Designing a nanobody against a TonB family protein

The surface this binder covers is a mostly helical patch, together with a loop near the C-terminus, on a TonB family protein from Phenylobacterium sp. The binder is a nanobody of 116 residues. Every structure and binding outcome here is computed, and none is measured.

Target sequence: MDLIAASLLLQAATASLPGEVAEARWKRVPSAYERALAYPSQASKTRTAGQATLKCKINDIGAPAHCSVHSEAPAGYGFGKALMSLRSKMRFHAPKAGEDPWVLIAVRFDPDPRKALLIH

Starting nanobody: EVQLQASGGGLVQAGGSLRLSCAASRSISDFPNMGWYRQAPGKQRELVASIFRDGLLFYPDSVKGRFAISRDNAENTVYLQMNSLKPEDTAVYYCNTHLSINTEFWGQGTQVTVSS

Here is the predicted structure of the unmutated complex.
Amino acid sequence: MDLIAASLLLQAATASLPGEVAEARWKRVPSAYERALAYPSQASKTRTAGQATLKCKINDIGAPAHCSVHSEAPAGYGFGKALMSLRSKMRFHAPKAGEDPWVLIAVRFDPDPRKALLIH
Amino acid sequence: EVQLQASGGGLVQAGGSLRLSCAASRSISDFPNMGWYRQAPGKQRELVASIFRDGLLFYPDSVKGRFAISRDNAENTVYLQMNSLKPEDTAVYYCNTHLSINTEFWGQGTQVTVSS
């Protein structure tokens, strides 16, 4: 049978490269009160700001699952555990069909929890 | 291990006031947080007021300016002063302490009924 020239066309899906983790798309951020409840005691006593990043799989209802602490700074205050404890207060837009469900969730903790949550 | 006793509920006319008390079995200066929540029939329990050891206060908009939380460390008691009460404030009121967002202790509830 004949060779058909593949017109190529084609369509570039804007899919992430293999191994990359997509930025999370927030639907519900933890409230200032919830963040105050989660703030590490050691950091609160010294009014130390910090940040942490989780790697999570977002399920079909937008909840983070299978989370691990990717990074935290400064070390030794427990900001990774603090962000992990907030998992139940987070919601994201659910991944679309074919979309990588793994995301990085980066949060900065300010000693004044009334300041806006800094997502990075 | 922590026991909390809420009291001070009752029946009050709209526009009236009540003061709720929450007595603790241990020094309340040891608790990072003390709070009041309420639950009306068929609704989920909601935050009404919270005070943190560092003095940080939280109130939802529905009660801000009308309710005030305070604590008396010498009496091991946390108070909720409720002013300008409305029928929609009718609920069972609970006090609690959070040692962390996932670790909490609750007192028995006290009924507040606001008649129109």
């Amino acid at each position: 049978m004949d060779l058909i020239a593949a017109s190529l066309l084609l369509q570039a899906a804007t899919a992430s490269l293999p191994g990359e983790v997509a930025e999370a798309r927030w639907k519900r951020v933890p409230s200032a009160y919830e963040r105050a409840l989660a703030y590490p005691s050691q950091a609160s006593k010294t009014r130390t700001a910090g940040q942490a990043t989780l790697k999570c799989k977002i399920n079909d209802i937008g909840a983070p699952a299978h989370c691990s602490v990717h990074s935290e700074a400064p070390a030794g205050y427990g900001f990774g555990k603090a962000l992990m404890s907030l998992r139940s207060k987070m919601r994201f837009h659910a991944p679309k069909a074919g979309e990588d469900p793994w995301v990085l969730i980066a949060v900065r903790f300010d000693p004044d929890p009334r300041k806006a949550l800094l997502i990075h | 291990e922590v026991q909390l006793q809420a009291s001070g509920g009752g029946l009050v006319q709209a526009g009236g006031s009540l003061r709720l008390s929450c007595a603790a079995s241990r020094s309340i200066s040891d608790f990072p947080n003390m709070g009041w929540y309420r639950q009306a029939p068929g609704k989920q329990r909601e935050l009404v007021a919270s005070i943190f050891r560092d003095g940080l206060l939280f109130y939802p908009d529905s009660v801000k300016g009308r309710f005030a939380i305070s604590r008396d460390n010498a009496e091991n008691t946390v108070y909720l002063q409720m002013n300008s009460l409305k029928p929609e404030d009718t609920a069972v009121y609970y006090c609690n302490t959070h040692l962390s967002i996932n670790t909490e202790f609750w007192g028995q509830g006290t009924q507040v009924t606001v008649s129109s």

Numbering runs sequentially along each chain, with no antibody scheme. At the start, the target's Y33 lies against the binder's framework residue L47 and CDR2 residues S50, F52 and F58, and hydrogen bonds to framework Y37. The target's L37 meets the binder's N33, F52, H98 and I101, while the target's loop residue P113 meets the binder's L56. All substitutions are in the binder, and each design is built on the running best.

1. Against the starting design, S50T + L56R computes as negative for binding. In CDR2, S50 rests on the target's Y33 and L56 on its P113; the variant has no reliable placement. Threonine adds a methyl group beside a ring, and arginine brings positive charge near the target's R114. Either could interfere, and the pair is discarded.

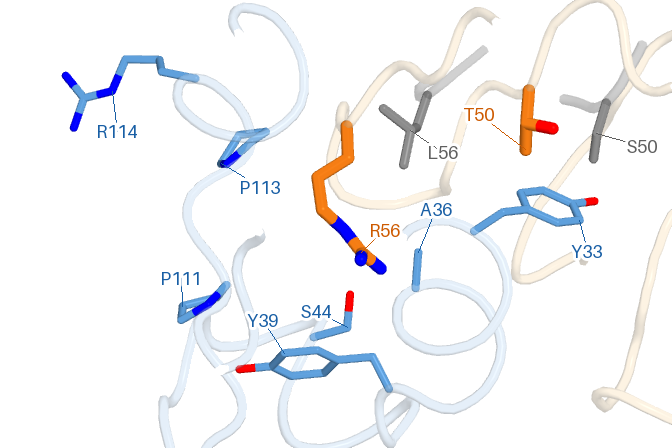
Close-up of S50T + L56R near the target's Y33, P113 and R114, with old side chains gray, new ones orange and target residues blue. In every panel, a dashed line is a polar contact in that particular model; some don't hold up in repeat predictions, and the text doesn't count them.

2. Put simply, P32L + R53N is predicted to make the binder stick more tightly. Neither old residue has a steady target contact. The new L32 in CDR1 grazes the target's L37, N53 in CDR2 still has no steady partner, and the binder's I101 loses the target's E34 and K89. These contacts hardly explain the gain, and the credit cannot be divided. Both substitutions carry forward.

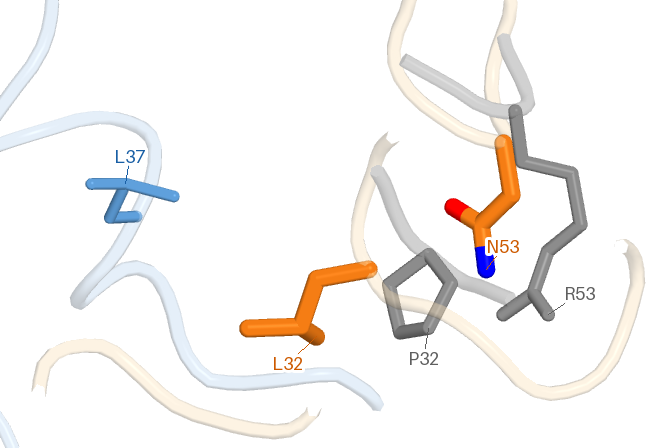
Close-up of P32L + R53N with the target's L37.

3. For L56F, the modelled interface is far worse than that of the running best. Leucine sits against the target's P113, but with phenylalanine the binder finds no dependable pose. Aromatic rings often pair well with proline, so the difficulty may be fitting a larger, stiffer side chain into CDR2 as it stands. L56 stays.

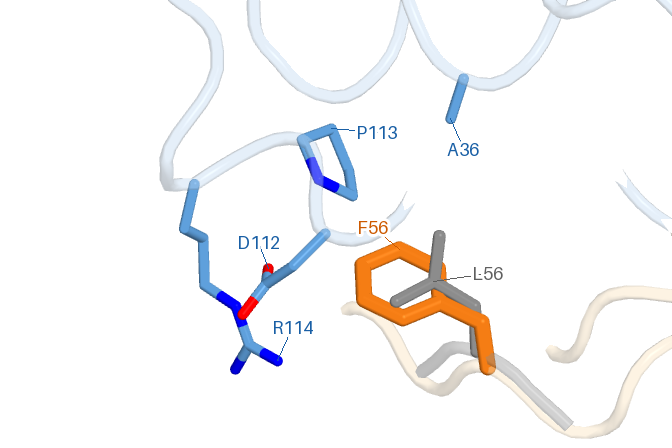
Close-up of L56F, laid onto the earlier design's pose, near the target's D112, P113 and R114.

4. For N33M + F52Y + F58P, the predicted result is a large loss in binding. In the running best, the binder's N33 hydrogen bonds to the target's Y33, and F52 and F58 together cover the target's A32, Y33, A36 and L37. Methionine gives up the polar amide, tyrosine adds a hydroxyl, and proline removes an aromatic ring while constraining the backbone. No convincing complex emerges, no single cause can be assigned, and all three are dropped.

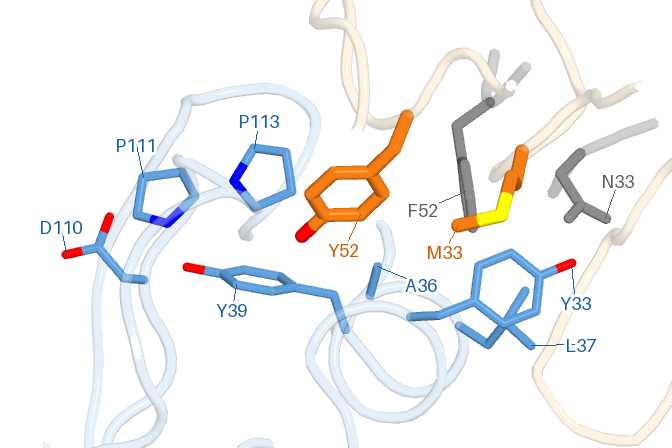
Close-up of F52Y and N33M near the target's Y33, A36 and L37.

5. It seems that L56I + N102L is highly unfavorable to predicted binding. L56 lies on the target's P113, whereas N102 in CDR3 has no steady partner. The variant cannot be placed with confidence. Isoleucine is as hydrophobic as leucine but branches nearer the backbone, so shape may matter, although N102L could also disturb its own loop. Neither is kept.

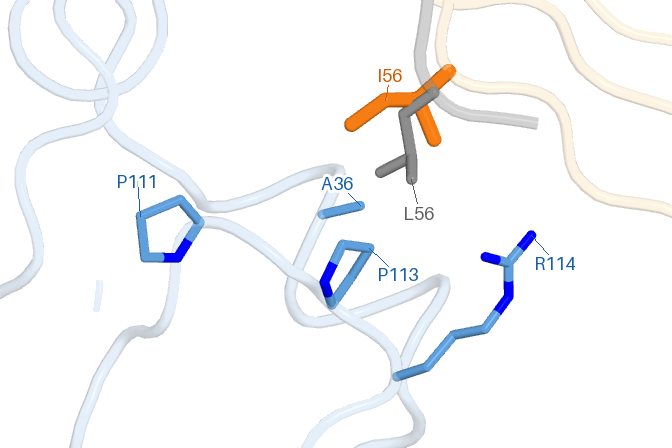
Close-up of L56I near the target's A36, P111, P113 and R114.

6. With L56Y + H98L, computed binding comes out much weaker than for the running best. The substitutions alter the contacts of L56 with the target's P113 and of H98, in CDR3, with the target's L37, and the pose becomes uncertain. Tyrosine may meet the same problem of fit as phenylalanine in design 3, but H98L is not tested separately. The running best stands.

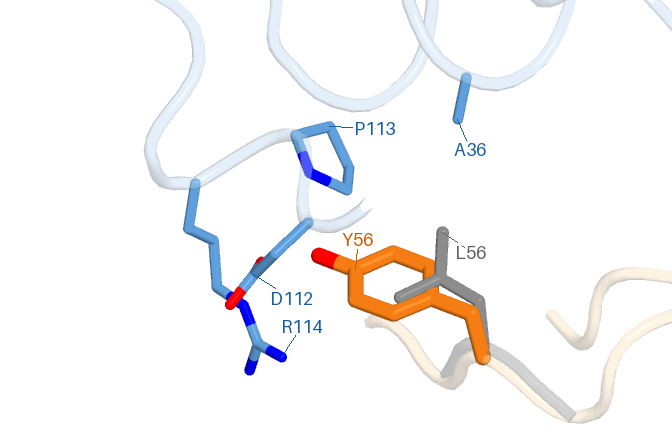
Close-up of L56Y, laid onto the earlier design's pose, near the target's D112, P113 and R114.

7. F52Y + H98I + I101T computes as strongly negative for binding. All three original residues touch the target's L37, and I101 also reaches its A38 and S85. The variant has no trustworthy pose. Reshaping three neighbors of one leucine, and making two of them more polar, plausibly spoils a hydrophobic cluster. The set is discarded.

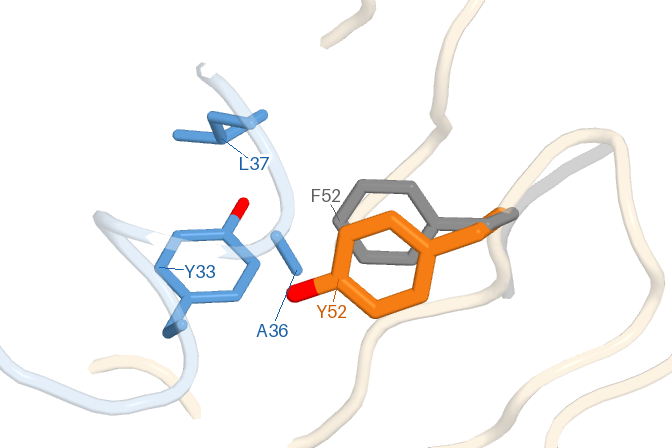
Close-up of F52Y, laid onto the earlier design's pose, near the target's Y33, A36 and L37.

8. F31Y is predicted to make the binder hold the target more tightly. This CDR1 position has no steady target contact with either ring, though the binder's I101 regains the target's E34. The added hydroxyl may act indirectly, through the arrangement of the loops, but the contacts do not establish how. Y31 joins the running best.

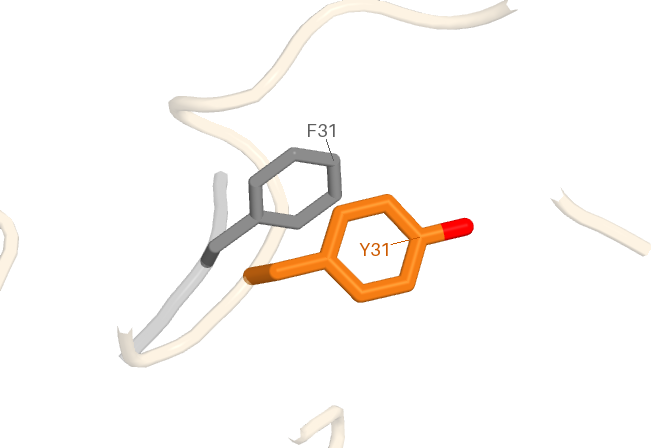
Close-up of F31Y, with no target residue near enough to be drawn.

9. For L56F, now alongside Y31, the modelled interface is far worse than that of the running best. This time there is a pose to inspect. F56 touches the target's P113, as leucine does, and the binder's D54 gains a hydrogen bond to the target's S44. However, the binder's Y37 loses its hydrogen bond to the target's Y33, and F58 loses the target's A36. In this setting the ring appears to cost contacts on the helix without gaining any on the loop. L56 is retained.

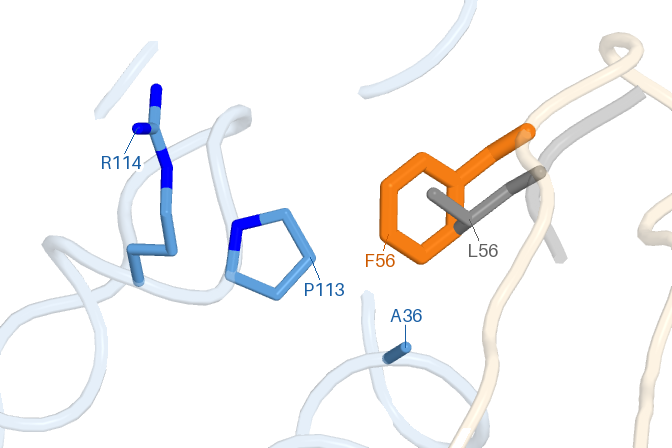
Close-up of L56F near the target's A36, P113 and R114.

10. For L56F + L57S + I101H, the computed result is a heavy loss in binding. Beforehand, L56 meets the target's P113, L57 brushes its R114, and I101 lies against its E34, L37, S85 and K89. Afterwards the binder has no reliable position. Histidine may be a poor replacement for a hydrophobic contact, but L56F alone already causes a large predicted loss in this background, so the other two cannot be judged. None is kept.

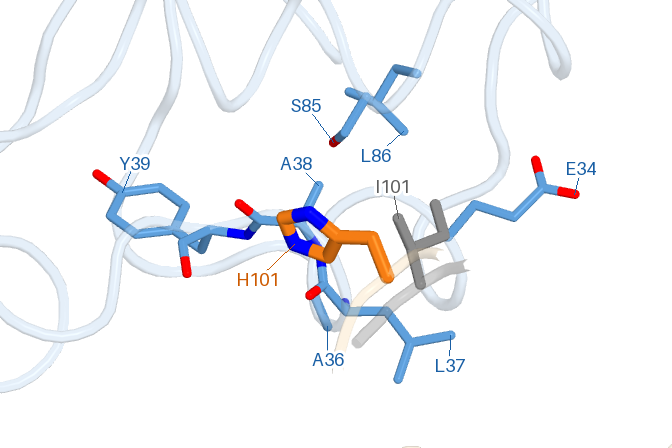
Close-up of I101H, laid onto the earlier design's pose, near the target's E34, L37, A38 and S85.

11. S50M + L56W + F58Y appears very unfavorable to predicted binding. The original residues span the target's A32, Y33, A36 and P113, and every replacement is larger. Crowding is a reasonable guess for why no credible complex forms, though it cannot be pinned on one position. The running best is unchanged.

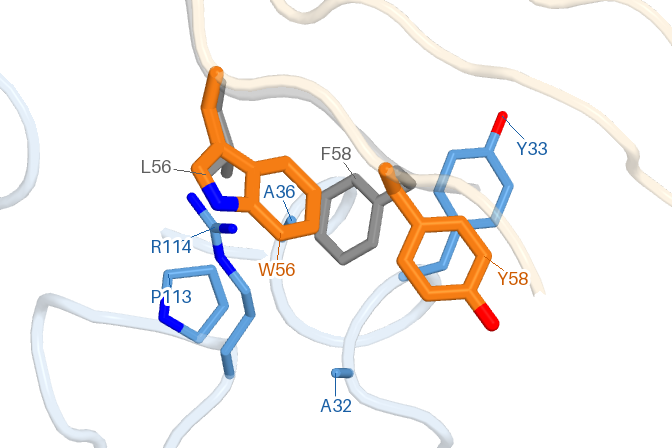
Close-up of F58Y and L56W, laid onto the earlier design's pose, near the target's A32, Y33, A36 and P113.

12. With F58I, modelled binding comes out weaker than for the running best. Phenylalanine reaches the target's A32, Y33, A36 and P113, whereas isoleucine reaches only Y33. New contacts from the binder's D54 to the target's S44, and from H98 to the target's Y33, do not make up the difference. The broad ring seems valuable because it bridges the helix and the loop. F58 stays.

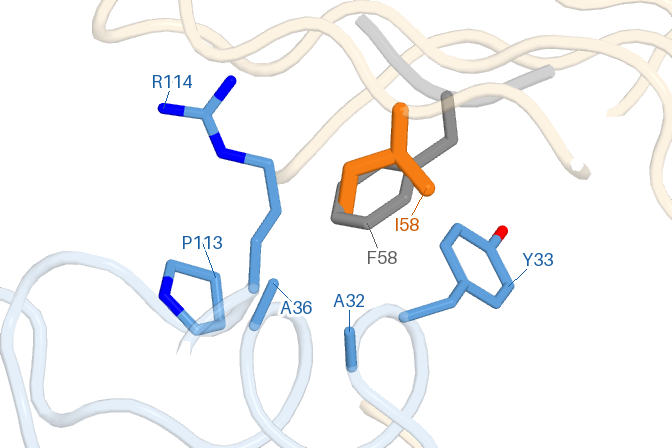
Close-up of F58I near the target's A32, Y33, A36 and P113.

13. D54S computes as essentially flat for binding. The aspartate in CDR2 only skims the target's S44, and the smaller, uncharged serine has no steady contact. The acid therefore seems to contribute little here. The substitution is not carried forward.

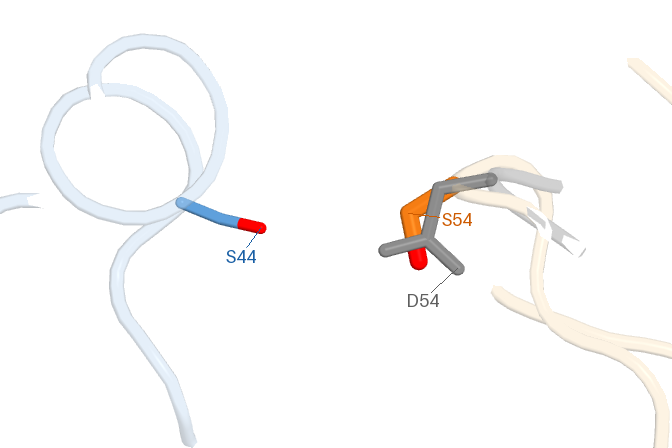
Close-up of D54S with the target's S44.

14. Put simply, S29E is expected to leave the binder sticking about as tightly as before. Neither serine nor glutamate at this CDR1 position engages the target steadily, so the added charge apparently finds no partner. S29 remains.

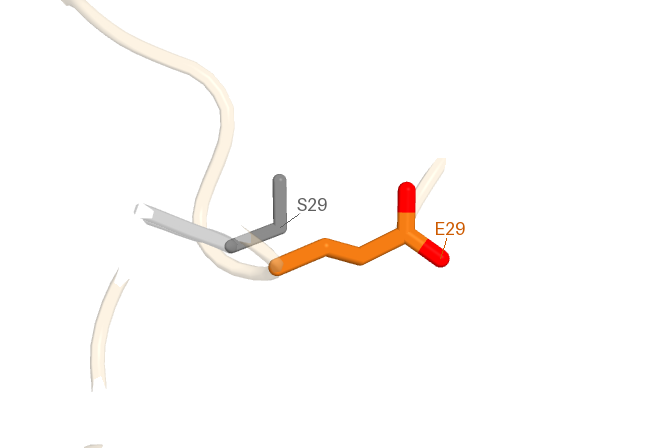
Close-up of S29E, with no target residue near enough to be drawn.

15. For S29E + D54S + L56F, the modelled interface is better than that of the running best. F56 covers the target's P111, D112 and P113, where leucine reaches only P113. S54 makes a backbone hydrogen bond with the target's R47, and E29 lightly touches its K45. Unchanged binder residues join in: D30 forms a salt bridge with the target's K45 and a backbone hydrogen bond with its S41, and N53 bonds to the backbone of that serine. The binder's N33 loses its bond to the target's Y33, and I101 loses the target's E34. Separately, two of these substitutions are neutral and the third is very harmful, so the gain belongs to the combination. Perhaps serine at 54 lets CDR2 settle where the ring fits, though E29 may also contribute. All three carry forward.

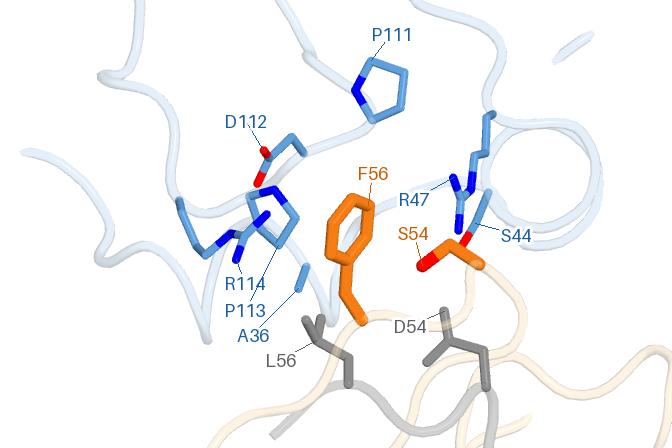
Close-up of L56F and D54S near the target's S44, R47, P111, D112 and P113.

16. For N53R + F56L, which restores two starting residues, the predicted result is a large loss in binding. N53 hydrogen bonds with the target's S41, S44 and the backbone of K45, whereas arginine scarcely reaches S41. Leucine at 56 keeps only the target's P113. The binder's D30 and S54 lose their polar links too, although its N33 recovers the bond to the target's Y33. A long, positive side chain probably fits poorly beside the target's K45 and R47, but the two reversions are not separated. Both are dropped.

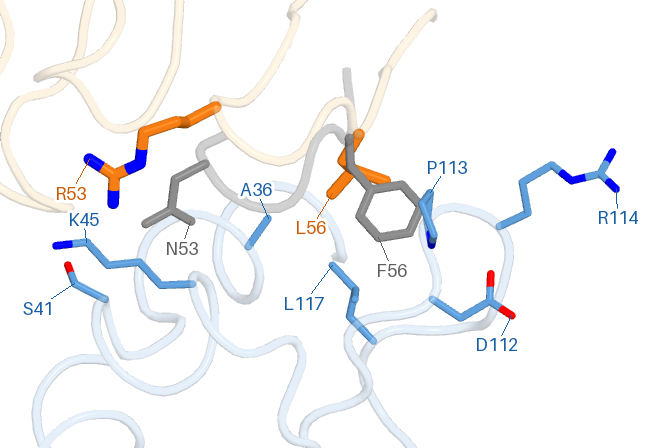
Close-up of N53R + F56L near the target's S41, K45, D112 and P113.

The best overall is design 15, which carries S29E + F31Y + P32L + R53N + D54S + L56F. It is predicted to bind far better than the start, with moderate confidence in its interface.

Final nanobody: EVQLQASGGGLVQAGGSLRLSCAASRSIEDYLNMGWYRQAPGKQRELVASIFNSGFLFYPDSVKGRFAISRDNAENTVYLQMNSLKPEDTAVYYCNTHLSINTEFWGQGTQVTVSS

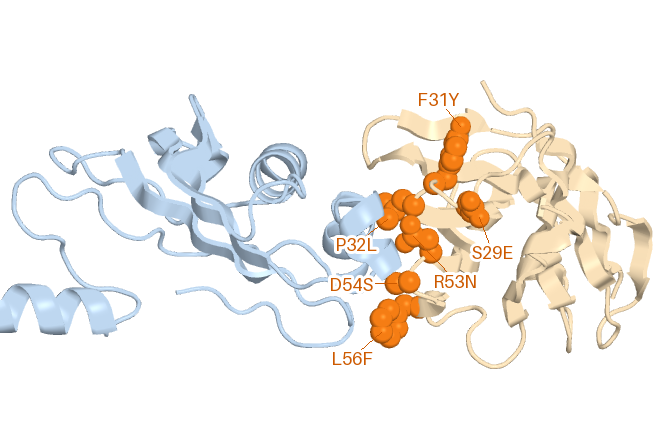
The whole final complex, with the target pale blue, the binder pale orange and the side chains that differ from the start as orange spheres.

The predictions favor a binder that covers the target's Y33, A36 and L37 with largely nonpolar side chains. The binder's F52 and F58 lie at the center, supported by L32, L47, a small S50, H98 and I101, with Y37 supplying a hydrogen bond. The case for a ring is clearest at 58, where a lone substitution tests it.

Along the target's S41, S44, K45 and R47, the predictions favor short polar partners: an acid at binder position 30, asparagine at 53 and serine at 54. Against the target's P111 to P113 they favor phenylalanine at 56, but only in the design that also brings in E29 and S54. Tyrosine at binder position 31 helps without a steady contact of its own.

The changes to avoid, on these predictions, are removing the ring at 58, replacing L56 on its own with phenylalanine, and returning to R53 and L56 together. Designs that alter several residues around the target's Y33 and L37 at once also fare badly, though their individual substitutions remain untested.